# A nanobody on the surface of N-acetylglutamate synthase

The surface this nanobody covers includes helices rich in acidic residues, strands of mixed polar and hydrophobic character, and loops bearing aromatic rings. It belongs to a GNAT-family N-acetylglutamate synthase from Lishizhenia. All structures and binding effects here come from computation, not experiment.

Target sequence: MNLKNVLFFEAKHIGKPGMIREFHVKDTTPLLELFDANTPKYFHPEEKEDLKHYLENEVENYFVYTFENGLVAAGGINYKPEEHTAILSWDIVHPEFQGKGIGSELVKHRLHFIAQQRIYSRCIVRTSQLVYPFYLKHNFKLISKHPDFWAKGYDMYYMKLIFES

Starting binder: QVQLQESGGGLVQAGGSLRLSCAASGSTFRIYDMGWYRQAPGKQRELVAHSDRNGSTHYADSVKGRFTISRDNAKNTVYLQMNSLKPEDTAVYYCNAERERRGFGKVPYWGQGTQVTVSS

Structure prediction before any mutation:
Amino acid sequence: MNLKNVLFFEAKHIGKPGMIREFHVKDTTPLLELFDANTPKYFHPEEKEDLKHYLENEVENYFVYTFENGLVAAGGINYKPEEHTAILSWDIVHPEFQGKGIGSELVKHRLHFIAQQRIYSRCIVRTSQLVYPFYLKHNFKLISKHPDFWAKGYDMYYMKLIFES
Amino acid sequence: QVQLQESGGGLVQAGGSLRLSCAASGSTFRIYDMGWYRQAPGKQRELVAHSDRNGSTHYADSVKGRFTISRDNAKNTVYLQMNSLKPEDTAVYYCNAERERRGFGKVPYWGQGTQVTVSS
Repeated sequence: MNLKNVLFFEAKHIGKPGMIREFHVKDTTPLLELFDANTPKYFHPEEKEDLKHYLENEVENYFVYTFENGLVAAGGINYKPEEHTAILSWDIVHPEFQGKGIGSELVKHRLHFIAQQRIYSRCIVRTSQLVYPFYLKHNFKLISKHPDFWAKGYDMYYMKLIFES
Repeated sequence: QVQLQESGGGLVQAGGSLRLSCAASGSTFRIYDMGWYRQAPGKQRELVAHSDRNGSTHYADSVKGRFTISRDNAKNTVYLQMNSLKPEDTAVYYCNAERERRGFGKVPYWGQGTQVTVSS
């Protein structure tokens, strides 16, 4: 097995490999730009300060996807260990990079990362009326719908995945 | 960002009544849990009354039966009706609004406060 060749060809796209790595504080401005690219379709503009606050104060594990030295997607994990629950947090994919499997790579990466800890029996995500079909494909089940939860016109769909023991 | 402006404070004799108002602007009022807090000189700010976005209410023990929180979503306003006022109710009263954010946790916003003084 040639580890160099495996790592070099790990990317599934033509050109430079895409890469998932941990968030660094220098990524804050590119992430806020990523938020802007998804606004107002997926986020209310007021939530930009919420993302900034999250990146500065609430990150536990946050991952970014880079492509050709640009940040094109991100998503993280927060934890409630007393409830054996992990939470997918602040999933964002640049509109020009949606539908290319990048969001799936980030979800799979995080689900693997959670499962290896052997603490958590379930993963939840609070997603939107627009995005929930994506999580259905990753074996999340829709539990409840909450209209106008984040702002008028921005619903919260509560979804859960149970890890097999 | 939501902005909160309190009104209706003033001087009142013990046993009297006041109605505080808090007008909200700059955001969608319906998504906020609303509350009234108070702070007397030298004391910590304490919760007085709370109304979540669904209309459920909670009161501090010291004000139960005397104070009523209500909200009018059409006017973007929350009220505190204060009856049977006592000198110990003397404080600056603050309006509070909290909303959910996508990760988790809540975002608090505060008004500038209105003085209530209850003379004996």

Numbering runs sequentially along each chain, without an antibody scheme. Each trial mutates the template, meaning the best binder so far.

## The middle of CDR3

Q: What follows from R to Y at position 102 with G to A at position 103?

A: The pair is predicted to diminish binding sharply. Binder R102 forms a salt bridge with target E47, hydrogen-bonds to the Y42 backbone and lies against F43, W90 and W150. Binder G103 only grazes the surface. The variant cannot be placed reliably, and the two mutations' effects cannot be separated.

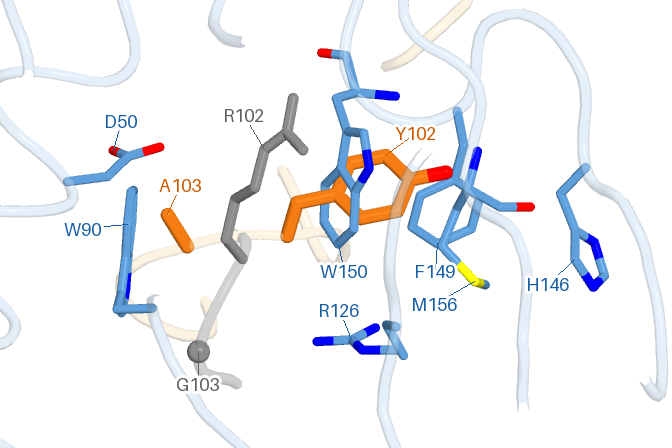
Mutations at 102 and 103 overlaid on the template's pose near target W90 and W150, with old side chains gray, new ones orange and target residues blue. In every panel, a dashed line is a polar contact in that particular model; some don't hold up in repeat predictions, and the text doesn't count them.

Q: What about R to D at position 102?

A: It comes out far behind in the prediction, again without a dependable pose. Aspartate would bring a negative charge toward target E47 and probably lacks the reach to cover the aromatic rings.

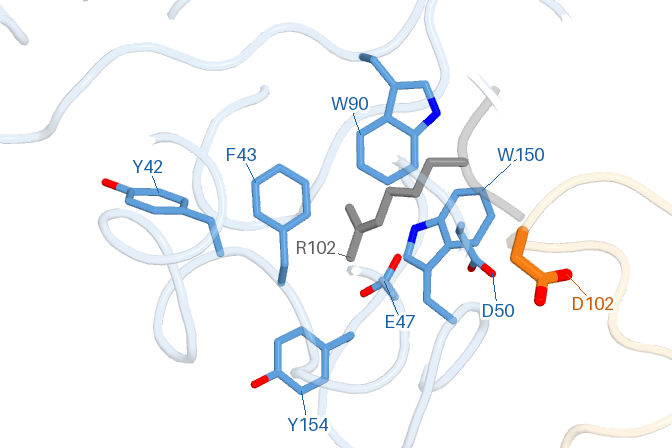
R to D at position 102, overlaid on the template's pose near target E47 and W90.

Q: How does G to P at position 103 fare?

A: It is predicted to boost binding and enters the template. Where glycine made little contact, proline rests against target Y54, N78 and S89, and its backbone hydrogen-bonds to R126. Filling this space and stiffening the loop may outweigh the contacts that binder R101 and R102 give up.

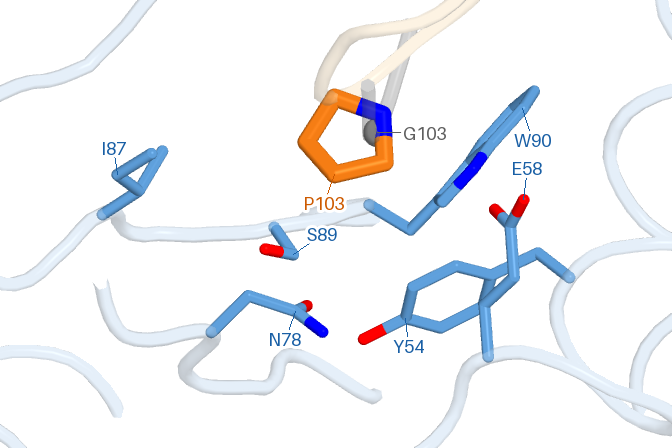
G to P at position 103, beside target Y54, N78 and S89.

Q: What comes of E to P at position 100 with F to W at position 104?

A: The pair comes out ahead in the prediction, and both are kept. Position 100 loses its salt bridge to target R126 but stays against F149 and W150. The larger ring at 104 retains target K80 and I87 and adds N78 and Y79. Broader packing may help, though neither mutation is tested alone.

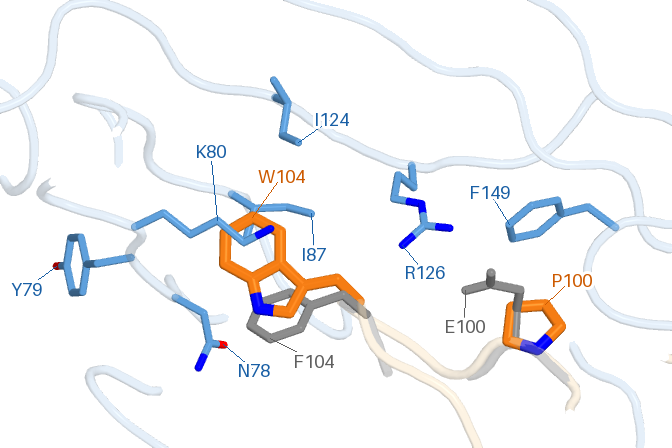
Mutations at 100 and 104, with target Y79, K80, R126 and F149.

## CDR1 and the target's loops

Q: What does Y to N at position 32 do?

A: Predicted binding is essentially unchanged, and the template stays. Tyrosine only brushes target E46, and asparagine only brushes F149. New contacts from binder T28 and F29 may offset losses elsewhere.

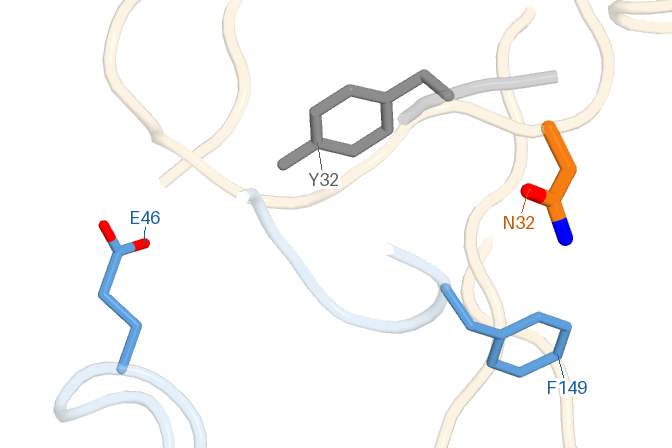
Y to N at position 32, near target E46 and F149.

Q: How do I to Q at position 31 and P to W at position 100 fare together?

A: They come out far behind in the prediction. Glutamine loses isoleucine's packing against target A151, while tryptophan keeps target F149 but loses W150. Binder R53 also drops a hydrogen bond. Either mutation could be spoiling the fit to this loop.

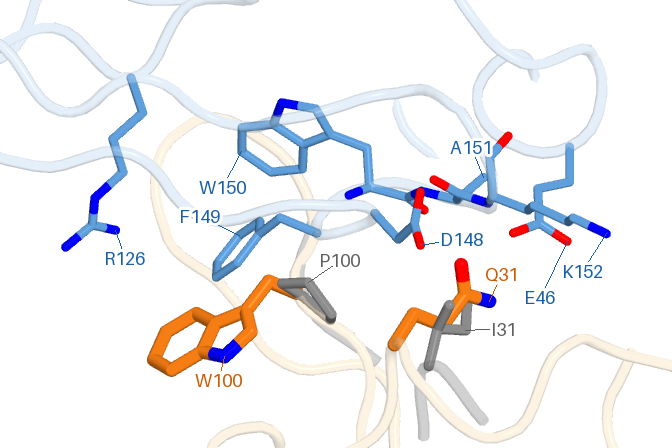
Mutations at 31 and 100, beside target F149, W150 and A151.

Q: What is the effect of R to K at position 30?

A: It is predicted to diminish binding. Arginine forms a salt bridge with target D148, whereas lysine sits near target K152, apparently trading attraction for repulsion.

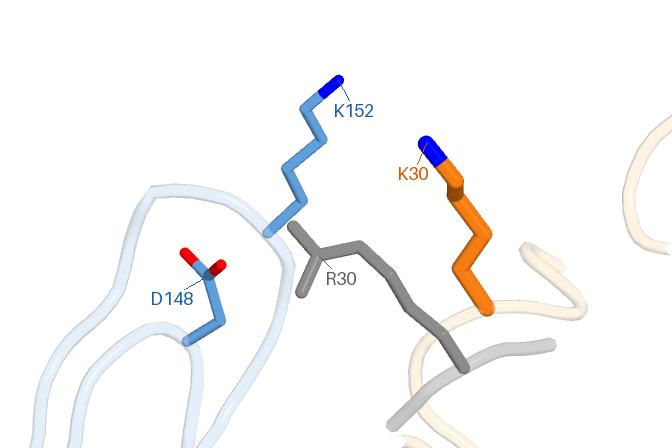
R to K at position 30, with target D148 and K152.

## CDR2 and the target backbone

Q: What happens with R to S at position 53?

A: The variant comes out behind in the prediction. Arginine lies against target F149 and hydrogen-bonds to the backbone of D148 and F149. Serine, probably too short, makes no lasting contact.

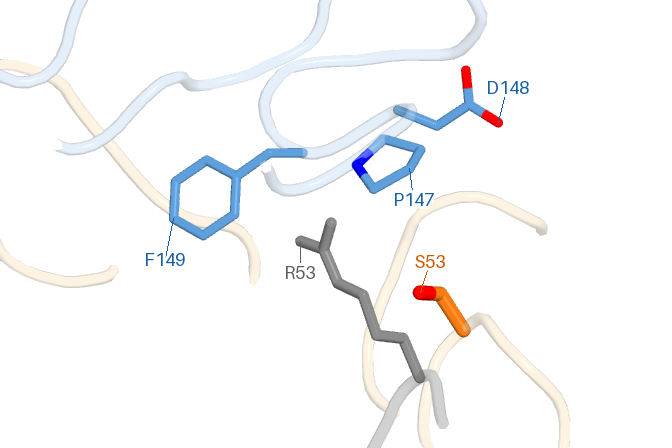
R to S at position 53, near target D148 and F149.

Q: And R to H at position 53?

A: This too is predicted to diminish binding. Histidine touches target D148 and F149 but hydrogen-bonds to the P147 backbone instead. CDR1 contacts rearrange, and binder R30 loses its salt bridge, which may contribute to the cost.

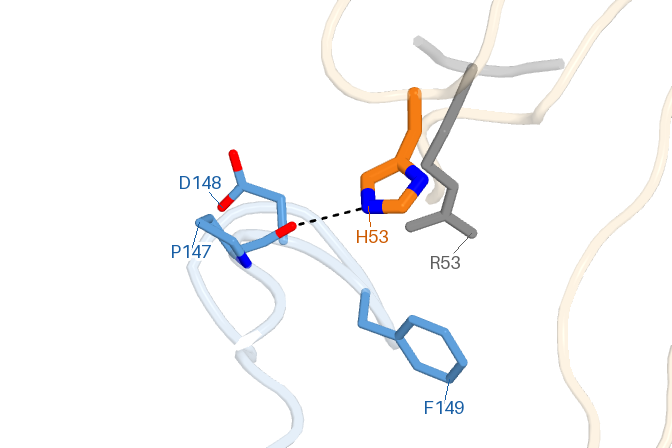
R to H at position 53, beside target P147, D148 and F149.

## CDR1 and CDR2 between helix and loop

Q: What does F to S at position 29 do?

A: It is predicted to boost binding and joins the template. Phenylalanine had no stable contact, while serine hydrogen-bonds to target E46. The pose shifts, and binder R30 leaves target D148 for E46 and E47. The gain may owe as much to this repositioning as to the new hydroxyl.

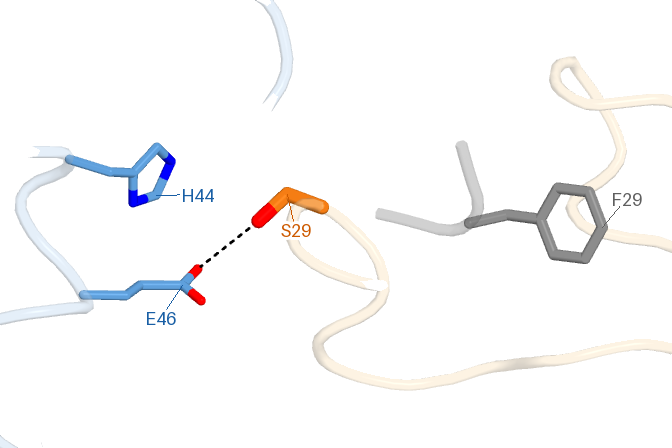
F to S at position 29 near target H44 and E46, with the old binder overlaid on the new pose.

Q: How does N to S at position 54 fare?

A: It comes out about level in the prediction and is not kept. Asparagine's hydrogen bond to the target P147 backbone disappears without replacement, suggesting that it contributes little.

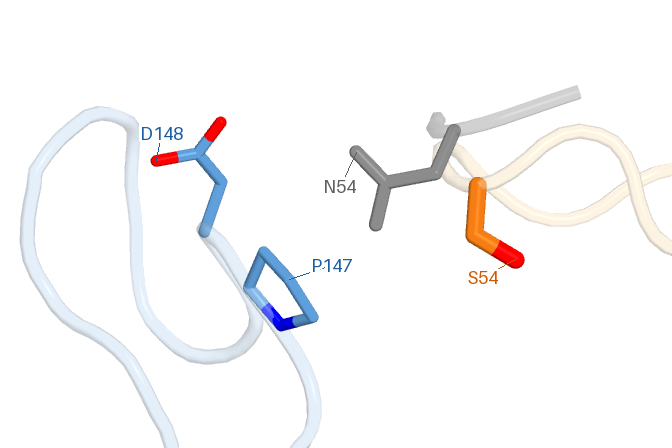
N to S at position 54, near target P147 and D148.

Q: What if R to K at position 30 accompanies N to S at position 54?

A: The combination is predicted to diminish binding. In this template, binder R30 forms salt bridges with target E46 and D50 and hydrogen-bonds to the E46 backbone. Lysine touches target E46 and A151 but makes none of those bonds. Serine again has no lasting contact.

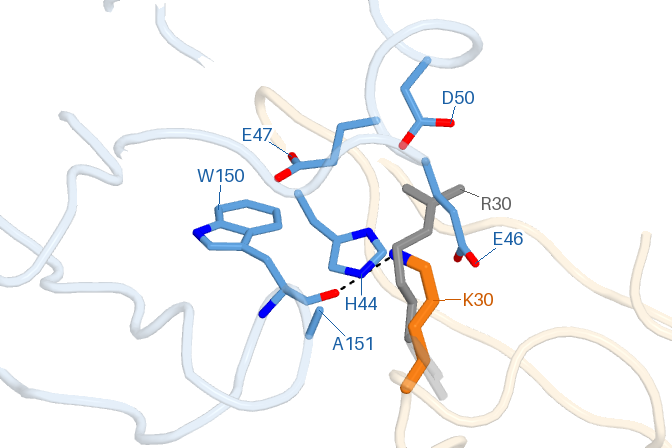
R to K at position 30, with target E46, D50 and A151.

Q: What does R to K at position 30 do alone on this template?

A: It comes out behind in the prediction, so lysine suffices for a setback. It gains a hydrogen bond to the target W150 backbone, but both salt bridges vanish, as does binder Y32's packing against target D148 and F149. Arginine's broad guanidinium group probably engages several acceptors more readily than lysine's single amine.

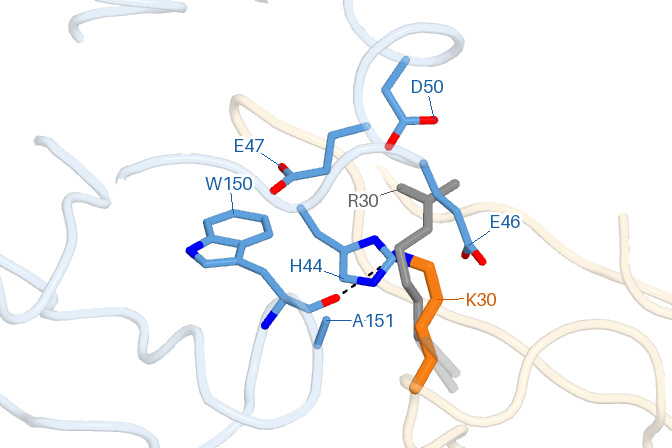
R to K at position 30, with target E46, D50 and W150.

Q: What follows from R to E at position 53?

A: It is predicted to diminish binding greatly. Glutamate loses arginine's hydrogen bond to the target D148 backbone and its contact with A151. Binder Y32 and N54 also let go of this loop. A carboxylate cannot donate that bond and may be repelled by target D148.

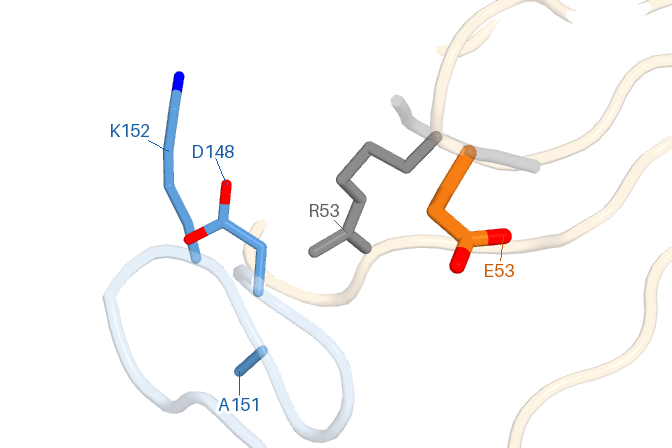
R to E at position 53, near target D148, A151 and K152.

Q: What about R to K at position 30 with S to D at position 56?

A: The pair comes out behind in the prediction. Neither residue at 56 holds a target contact, while lysine again forfeits the salt bridges to target E46 and D50, making it the likelier cause.

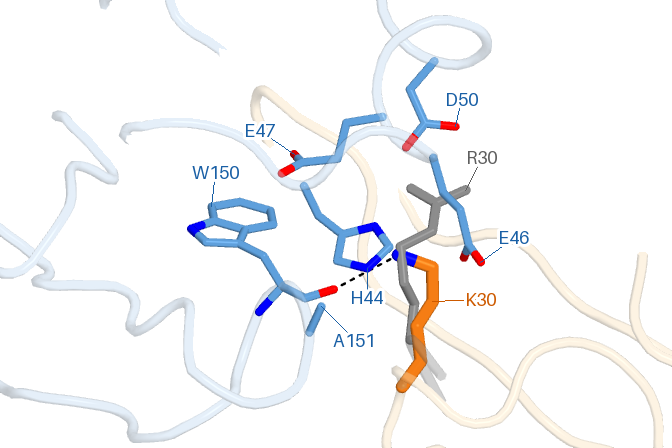
R to K at position 30, beside target E46, D50 and W150.

## CDR3 across strands and helices

Q: What is the effect of W to D at position 104?

A: Predicted binding holds about steady, and the template keeps tryptophan. Its ring covers target N78, Y79, K80, I87 and I124. Aspartate touches target I87 and R126 and forms a salt bridge with K80, so charge pairing may compensate for lost packing.

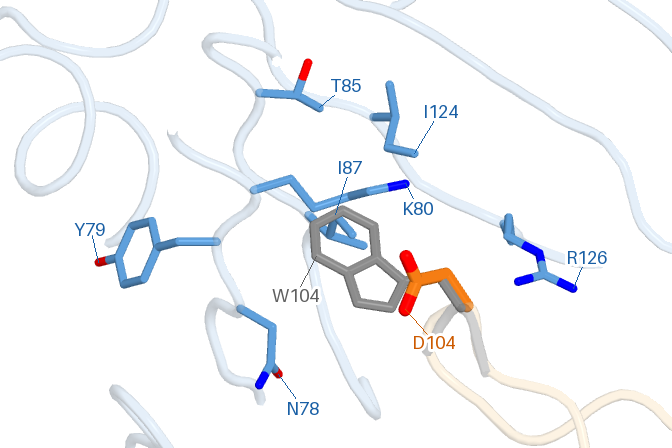
W to D at position 104, with target K80, I87 and R126.

Q: What comes of S to R at position 27 with P to S at position 103?

A: The variant comes out far behind in the prediction. Either residue at 27 merely skims target E46. Serine at 103 keeps target Y54 and R126 and adds a hydrogen bond to E58, but loses N78, I87 and S89. Losing proline's shape and rigidity is a plausible cause, though it is not isolated.

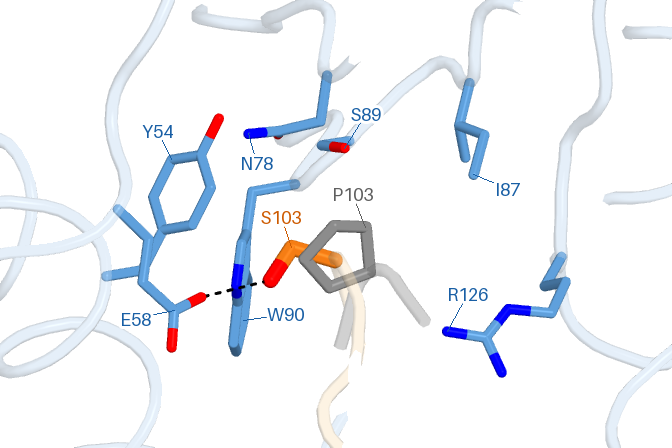
P to S at position 103, among target Y54, E58, I87 and S89.

Q: How does R to N at position 102 with G to T at position 105 fare?

A: The pair is predicted to diminish binding. Asparagine retains target W90 and W150 but loses F43 and the E47 salt bridge. Position 105 makes only glancing contact before and after. The missing arginine probably matters, although threonine could also constrain the loop.

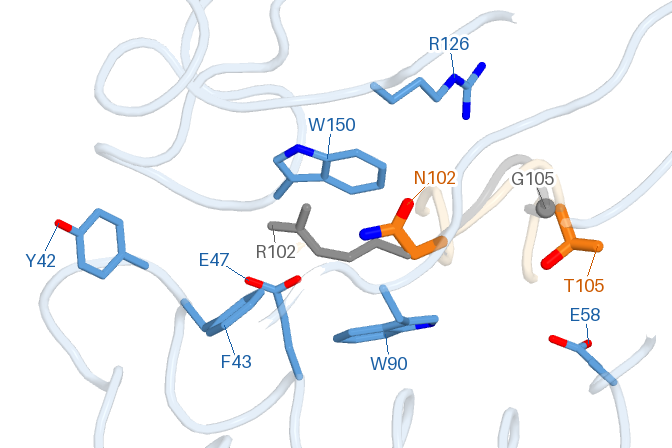
Mutations at 102 and 105, with target F43, E47, E58 and W90.

## The whole interface

The best design comes out far ahead of the start in the prediction. It carries F to S at position 29, E to P at position 100, G to P at position 103 and F to W at position 104.

Final binder: QVQLQESGGGLVQAGGSLRLSCAASGSTSRIYDMGWYRQAPGKQRELVAHSDRNGSTHYADSVKGRFTISRDNAKNTVYLQMNSLKPEDTAVYYCNAERPRRPWGKVPYWGQGTQVTVSS

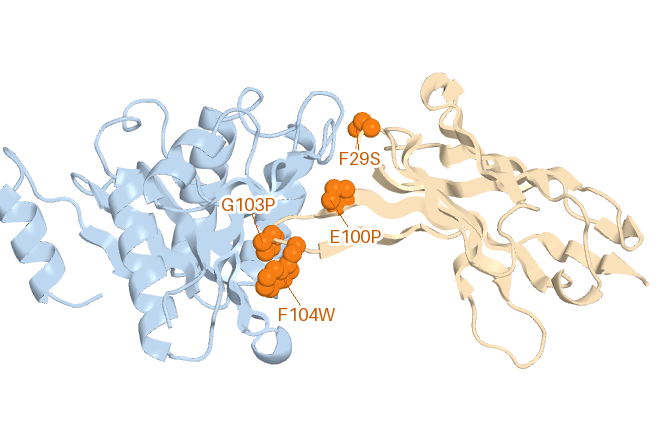
The final complex, with the target pale blue, the binder pale orange and side chains that differ from the start as orange spheres.

The predictions favor arginines facing the target's acidic helices: binder R30 pairs with target E46 and D50, binder R99 with target D50, binder R101 with target E58, and binder R102 with target E47 amid aromatic rings. Positions 99 and 101 are untested. Arginine is also preferred at 53, where it reaches the target's loop backbone.

Around these charges, the predictions favor a small hydrogen-bonding residue at 29 and proline at 103 against the strands. Proline at 100 does well alongside tryptophan at 104, and position 104 accepts either that broad ring or an aspartate paired with target K80. Positions 32 and 54 tolerate the small polar replacements tried alone.

The changes to avoid, by these predictions, are acidic residues at 53 or 102 above all, along with serine or histidine at 53 and even the seemingly conservative lysine at 30.